# Variants of a minibinder against cytochrome c

The target is cytochrome c from Alphaproteobacteria: MSYCTILPQLIAAALFLLGPSPAFAEELALPPGAETAGNALPGEIMLRAAPLMQAGRGDEATFWFYAGQLRWRSRLNGGPAQDPTGEPALFSSLFETLGPPINNWAFGDIPKLERTIDAVLLWDAHYPDPSLDPVVHERMRAGLRDLRDQIGREAGMIRAERASRGLENR

The starting binder is: MTKEEKELRKELKKLKKRFAPFLRWFFPGFDPDDDIDNSELAEALFEIVLIFGLSKKDKEVVKKGMQ

Predicted starting complex, target first:
């Protein structure tokens, strides 16, 4: 229903003018379109991953999957109570559909996955969505940092398990 | 609580502490700091098995908790 937000567009435009723009995105090796994606709804961001994964562009798909999740988790946890059959159900459905193939790809290169999560956090800071509750959003950002750190701590076990199952370890 | 249930709860709490960032991230509304029962915790940890590997011992702990 509410795919139109005016405030994020205005703030994203202001941040674009005030901060580093295409040169910043290129320096950090962000995916194409990252500099304008702050205007998109979290579901639209997350859905970018699907055709990229289908095209074999797994690292880009991983970026958008985690970027969309970060924003969507903040939106769902920071907004008014929602009908559980509405937006929360859509988030869960997309997570269940996209997560297994993308995470199977992403966990095949742990250092790259960690760098991708870092890129998501940097992207989020430079192209913020001002409609999100800042306290809730910071909790979600902290949770994503903690996830990155745990992935690094568990890297040996993850790689060993993947090897034992015949899965790729790049 | 039986002796077996106390031991299972102890083992599940070790896994909960170890995987708290994953539990927060993959289960919206899940707070690892809340007091939750063994079966609810084990079901969440089982989803971690679908993404990660766990040692054979830890997999058995999770399976017992789901029963």
């Amino acid at each position: 229903m509410s795919y139109c937000t005016i405030l994020p567009q205005l703030i994203a435009a202001a941040l674009f003018l005030l901060g580093p723009s295409p040169a910043f995105a290129e320096e950090l090796a962000l995916p194409p379109g990252a500099e304008t994606a702050g205007n998109a709804l979290p579901g639209e961001i997350m859905l970018r991953a699907a055709p990229l994964m289908q095209a074999g562009r797994g690292d880009e798909a991983t970026f958008w999957f985690y970027a969309g999740q970060l924003r969507w988790r903040s939106r769902l946890n920071g907004g008014p109570a929602q009908d559980p059959t509405g937006e929360p159900a859509l988030f869960s459905s997309l997570f269940e559909t996209l997560g297994p193939p993308i995470n199977n790809w992403a966990f095949g290169d742990i250092p790259k996955l960690e760098r991708t999560i870092d890129a998501v956090l940097l992207w989020d800071a430079h192209y913020p969505d001002p409609s999100l509750d800042p306290v809730v959003h910071e909790r979600m950002r902290a949770g994503l940092r903690d996830l990155r750190d745990q992935i690094g701590r568990e890297a040996g076990m993850i790689r060993a398990e993947r090897a034992s199952r015949g899965l790729e370890n790049r | 609580m039986t002796k077996e249930e106390k031991e299972l709860r102890k083992e599940l709490k070790k896994l909960k502490k170890r995987f708290a960032p994953f539990l927060r991230w993959f289960f919206p509304g899940f707070d690892p700091d809340d007091d939750i029962d063994n079966s609810e915790l084990a079901e969440a940890l089982f989803e971690i098995v679908l993404i990660f590997g766990l040692s054979k011992k830890d997999k058995e702990v999770v399976k017992k908790g789901m029963q």

Every structure and every change in binding here comes from computation, and none has been measured.

1. Computed for R18F: weaker binding to the target. In the starting design, our current lead, R18 on the binder's first helix makes a salt bridge with target E154 and a backbone hydrogen bond to target Q150. The variant cannot be placed reliably on the target, plausibly because phenylalanine offers E154 no polar partner.

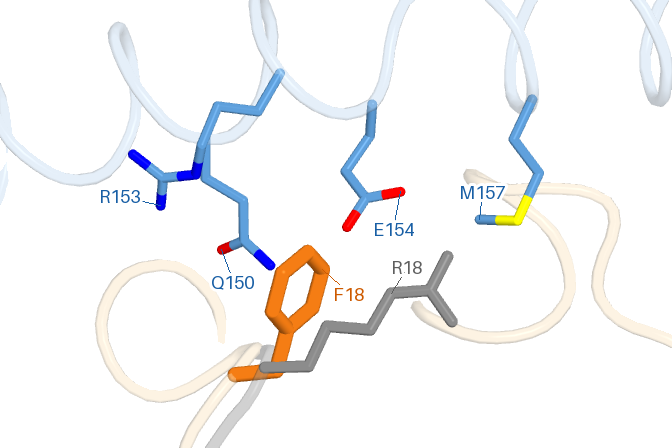
R18F laid onto the earlier pose near target Q150 and E154, with the old side chain gray, the new one orange and target residues blue. These views use one predicted model apiece and draw its polar contacts as dashes; the discussion ignores those that don't recur across predictions.

2. F52W appears to have no effect on predicted binding. On the binder's second helix, F52 rests against target F107 and I158. Tryptophan keeps I158 and trades F107 for Q150 and E154, so one aromatic ring seems about as good as another. The current lead stays.

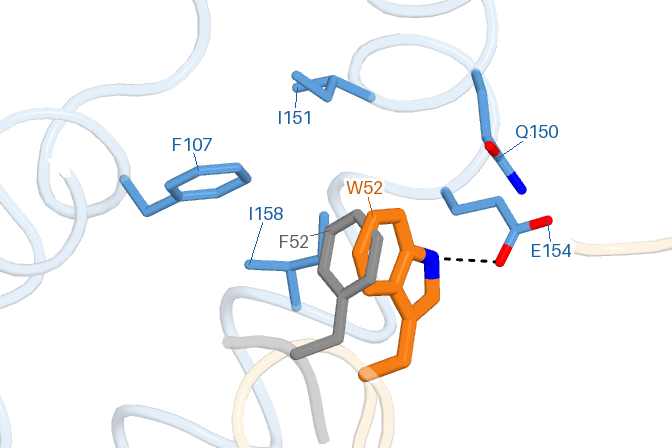
F52W with target F107, Q150, E154 and I158.

3. Next is F19P, and the predicted verdict is a loss. Binder F19 leans on target E154, whereas the proline variant has no dependable placement. Proline lacks the backbone NH that a helix uses for hydrogen bonding, so it may distort the first helix as well as remove a contact.

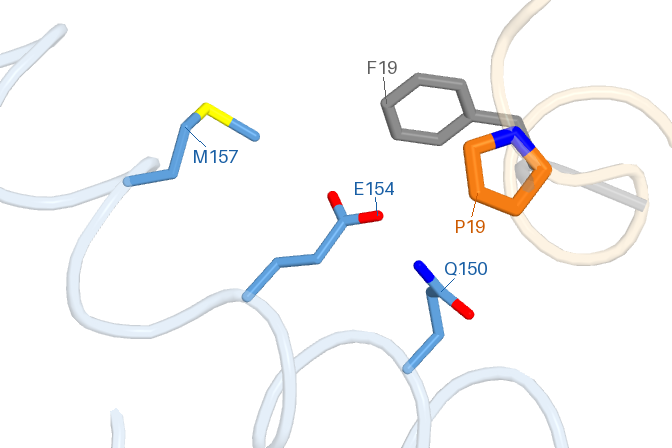
F19P with target Q150, E154 and M157.

4. Given F22R, the variant is expected to fall short of the current lead. On the first helix, F22 sits among target F107, L147, Q150 and I151. With arginine, the modelled complex becomes uncertain. A long, charged side chain probably fits poorly into this largely hydrophobic patch.

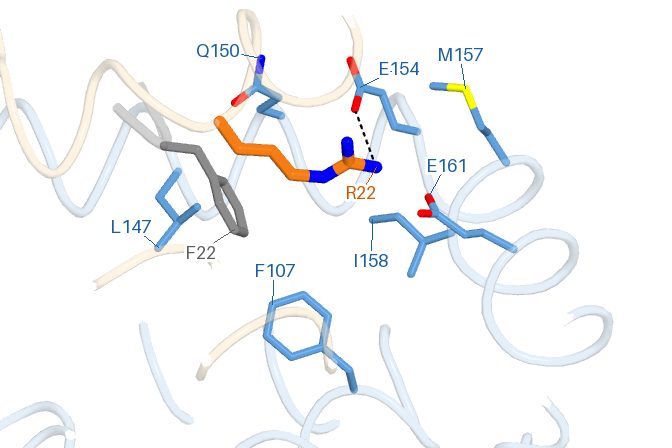
F22R with target F107, L147, Q150 and E154.

5. For R18T, the computation gives weaker binding, and no trustworthy arrangement emerges. Threonine is polar, but it is uncharged and probably too short to reach target E154 as arginine does. Polarity alone seems insufficient here.

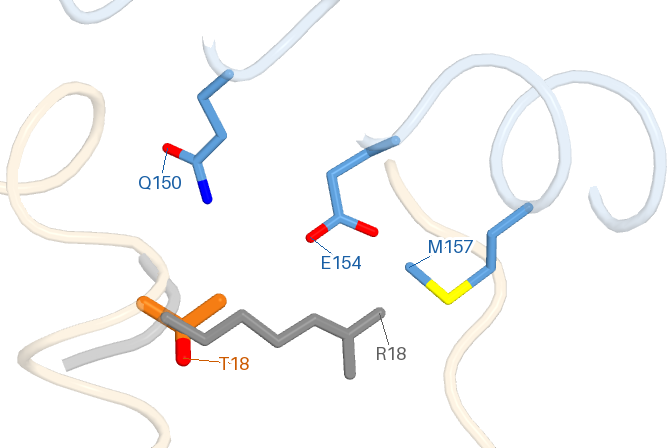
R18T laid onto the earlier pose, with target Q150, E154 and M157.

6. W25I appears to impair modelled binding. W25, on the first helix, nestles among target Y66, Q69, L70, R73, L144 and L147, with a backbone hydrogen bond to R73. The isoleucine variant's contacts are uncertain, but a small branched side chain is unlikely to fill the space of a broad indole ring.

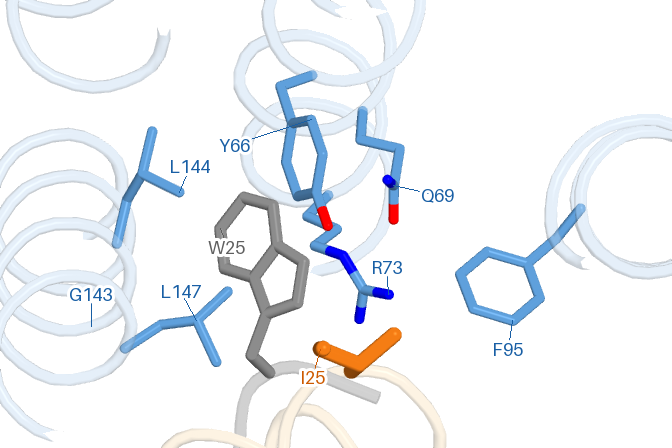
W25I laid onto the earlier pose, with target Y66, R73, L144 and L147.

7. For W25H, the predicted verdict is a loss, again without a reliable placement. Histidine keeps a flat ring but is smaller and more polar than tryptophan, which may leave target L70, L144 and L147 poorly covered.

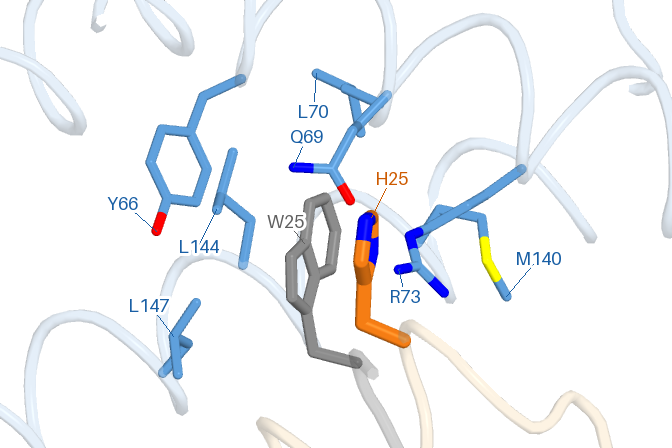
W25H laid onto the earlier pose, with target Y66, L70, L144 and L147.

8. Given K59L, the variant is expected to equal the current lead. K59, on the third helix, forms a salt bridge with target E161, while leucine makes no lasting contact. Elsewhere, binder F19 picks up target M157, and binder P28 picks up target F91. Either these compensate or the bridge contributes little. We stay with the starting design.

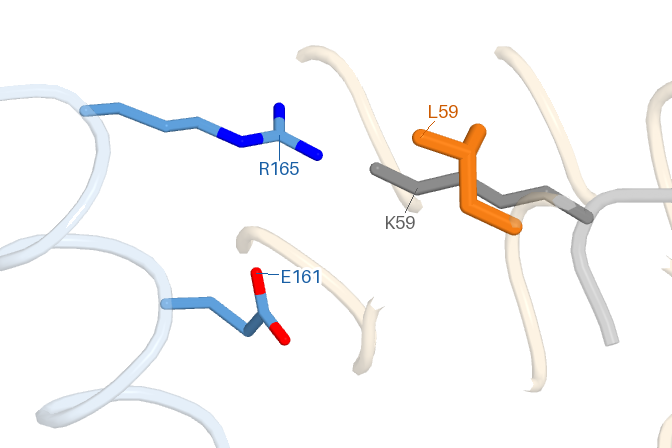
K59L with target E161 and R165.

9. Computed for R24V: tighter binding. R24, on the first helix, only grazes target R73. With valine, this position makes a backbone hydrogen bond to R73, and binder F26 gains contact with target N103. Removing a positive charge beside a target arginine may let the helix settle closer. This variant becomes the current lead.

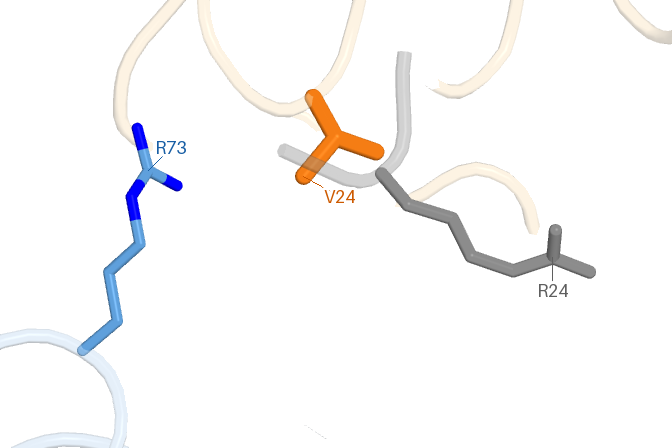
R24V with target R73.

10. V24A appears to weaken predicted binding. V24 has its backbone hydrogen bond to target R73, but the alanine variant cannot be positioned with confidence. Both offer the same backbone, so that bond does not explain the difference. Perhaps valine's extra bulk steadies this region. We keep V24.

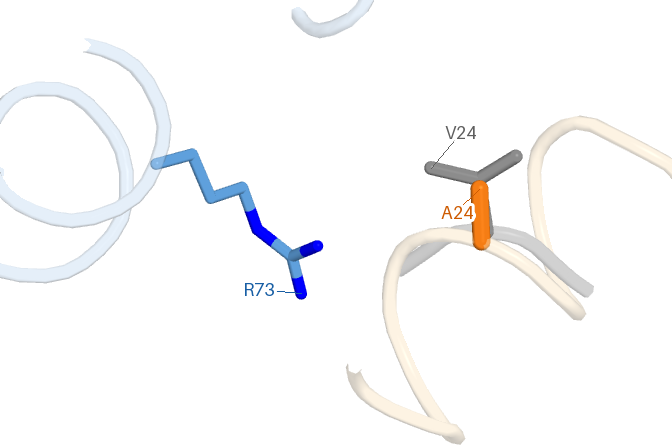
V24A with target R73.

11. Next is W25F, and the predicted verdict is a large loss. In the current lead, W25 touches target Y66, Q69, L70, R73, G143, L144 and L147. With phenylalanine, the binder's placement is unresolved. Taken with isoleucine and histidine, this suggests that the pocket needs tryptophan's particular size and shape.

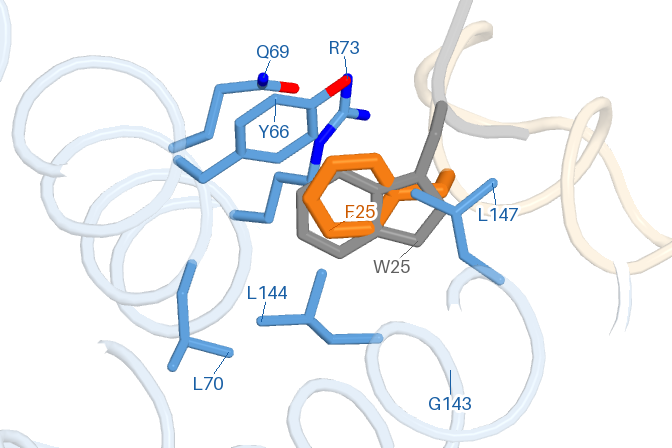
W25F with target Y66, L70, R73, L144 and L147.

12. Given F22A, the variant is expected to surpass the current lead by a wide margin. F22 lies against target F107, L147, Q150, I151 and E154, and alanine exchanges that packing for a backbone hydrogen bond to Q150. Meanwhile, binder F19 gains target Q150, and binder F52 gains target I151 and E154. The ring, for all its contacts, may have been holding its neighbours away from the target. The current lead now carries R24V and F22A.

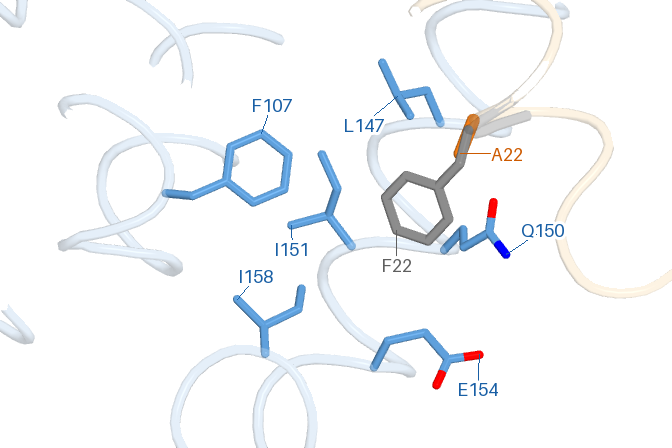
F22A with target F107, L147, Q150, I151 and E154.

13. Computed for R18Y: essentially unaltered binding. Tyrosine keeps the backbone hydrogen bond to target Q150 and replaces the E154 salt bridge with a hydrogen bond and packing. Binder F52 gains target Q150, while binder F19 loses target E154. A long side chain with a polar tip may be what matters, although phenylalanine and threonine were tested in a different background. R18 stays.

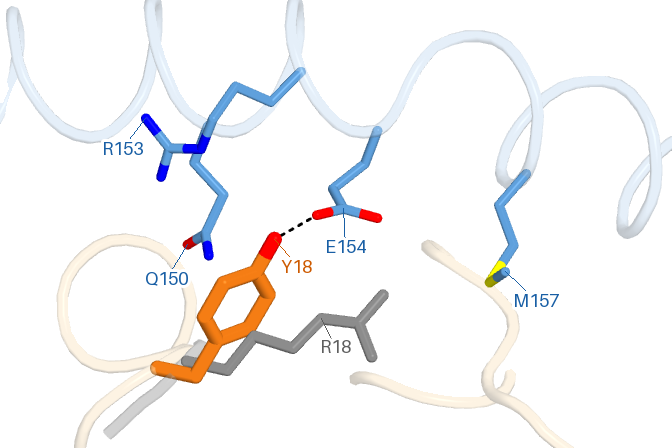
R18Y with target Q150, R153, E154 and M157.

14. L54F appears to leave modelled binding unchanged. This binder loop position only brushes target M157 with either side chain, so the ring seems to find little to hold. Binder F52 gains contact with target Q150, without evident benefit, and the edit is not kept.

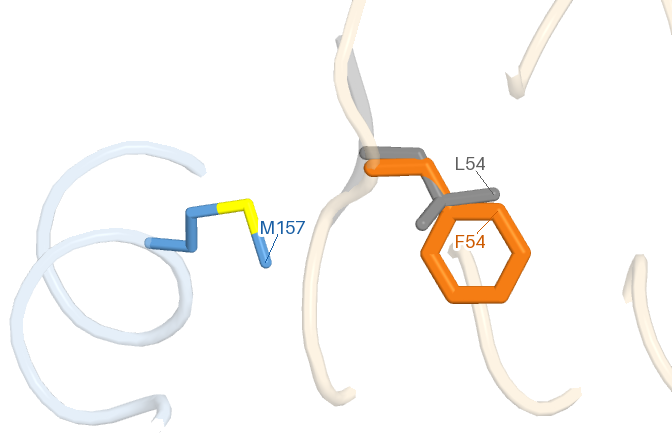
L54F with target M157.

15. For I51M, the predicted verdict is neutral. On the second helix, I51 sits against target F107. Methionine keeps that contact and reaches target N103, but binder L50 loses its packing against target R165. The two changes may cancel, and I51 stays.

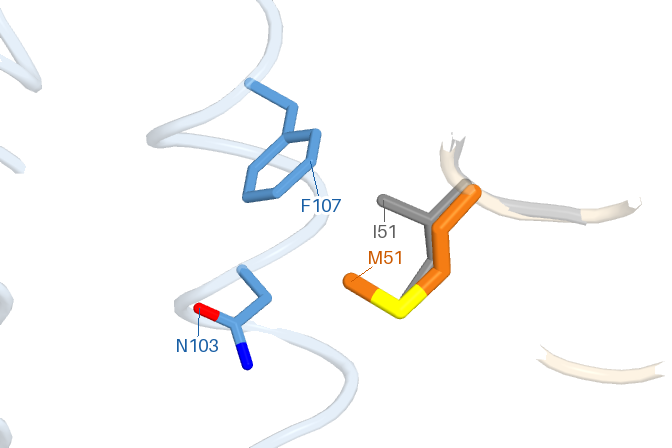
I51M with target N103 and F107.

16. Given F52I, the variant is expected to bind less well than the current lead. F52 spans target F107, I151, E154 and I158, and its backbone hydrogen-bonds to that of I158. Isoleucine retains only the packing against E154 and I158. It apparently lacks the reach of an aromatic ring.

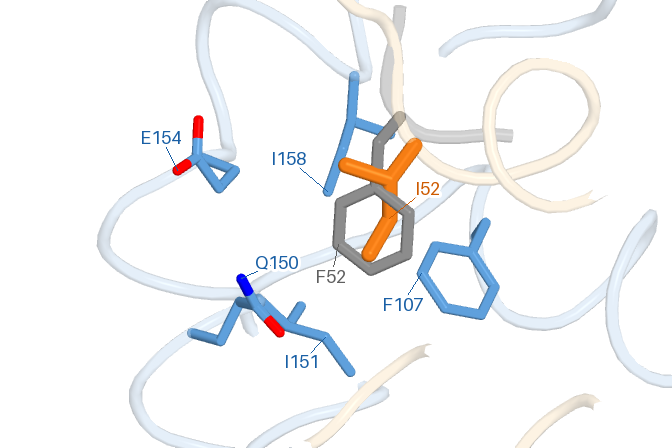
F52I with target F107, I151, E154 and I158.

17. For F26D, the computation gives weaker binding. F26, on the first helix, covers target N103 and F107, whereas aspartate merely skims target R73 and F95. Binder P28 also loses target S92. A short, charged group is probably a poor substitute for a ring lying against F107.

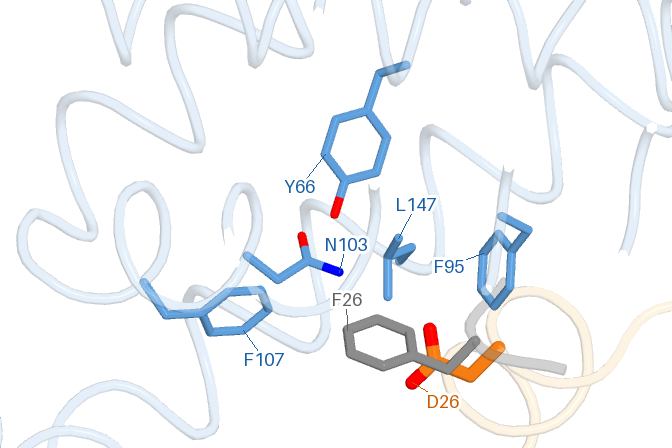
F26D with target F95, N103 and F107.

18. V49G appears to improve predicted binding. This second-helix position has only a glancing contact with target E161, before and after. Binder F52 gains target Q150, while binder F19 loses target E154 and binder K59 loses its salt bridge with E161. These contacts do not clearly explain the gain, though removing the side chain may let the helices shift. V49G joins the current lead.

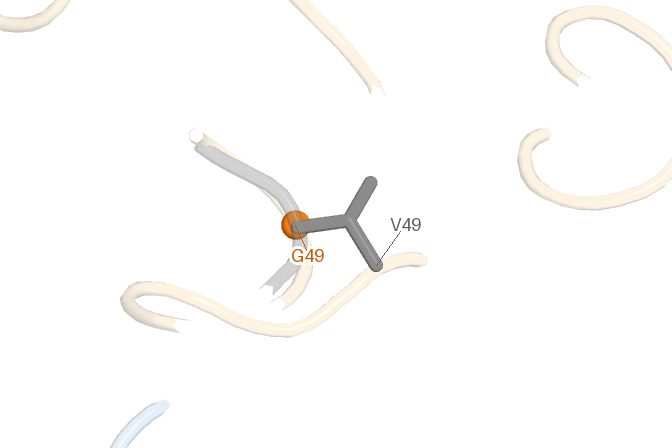
V49G, with no target residue close enough to be drawn.

19. For F52D, the predicted verdict is a large loss. F52 engages target F107, Q150, I151, E154 and I158, with its backbone bond to I158. Aspartate gives all this up for a salt bridge with target R165. Binder F26, P28 and L50 also lose their packing against target N103, S92 and R165, respectively. A charge pair seemingly cannot replace this hydrophobic anchor, and F52 stays.

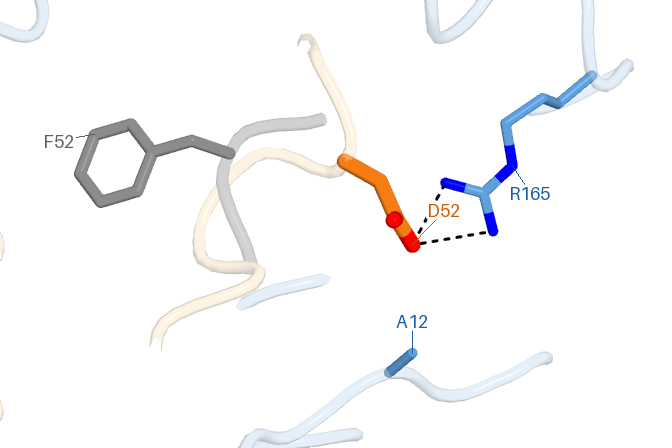
F52D with target A12 and R165, with the old binder laid onto the new pose.

The best design overall carries F22A, R24V and V49G, and it is predicted to bind far better than the start: MTKEEKELRKELKKLKKRFAPALVWFFPGFDPDDDIDNSELAEALFEIGLIFGLSKKDKEVVKKGMQ

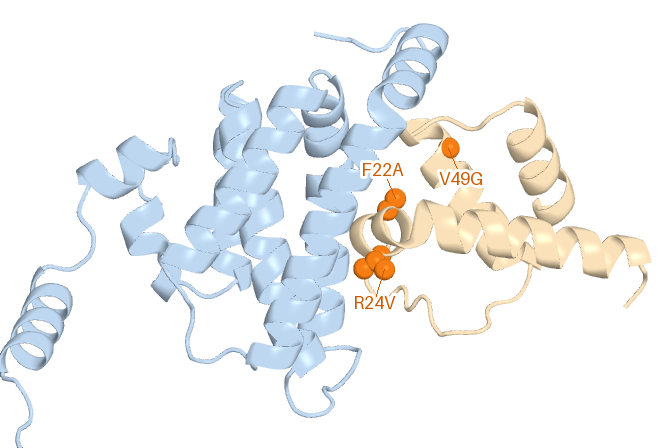
The whole final complex, with the target pale blue, the binder pale orange and the side chains that differ from the start as orange spheres.

So what does this target want from a binder? The predictions favor two aromatic anchors, both part of a confidently modelled final interface. One is tryptophan at binder position 25, in the pocket lined by target Y66, L70, R73, L144 and L147. The other is a large ring at position 52, across target F107, I151 and I158. Phenylalanine serves there, and tryptophan matches it in the starting background.

Around those anchors, the predictions favor alanine at 22, valine at 24 beside target R73, and phenylalanine at 26 against target N103 and F107. Position 18 suits a long side chain that can bond with target E154, such as arginine or tyrosine, and position 51 accepts isoleucine or methionine. Glycine at 49 helps for unclear reasons. Binder P21, P28 and L50 add contacts but are untested, while the edits at 54 and 59 make little difference.

The predictions argue against shrinking either anchor, placing charge against the hydrophobic surface at 22, 26 or 52, and putting proline into the helix at 19. They also caution against keeping a bulky residue just because it touches the target: at 22, a small one appears to let the rest of the interface fit better.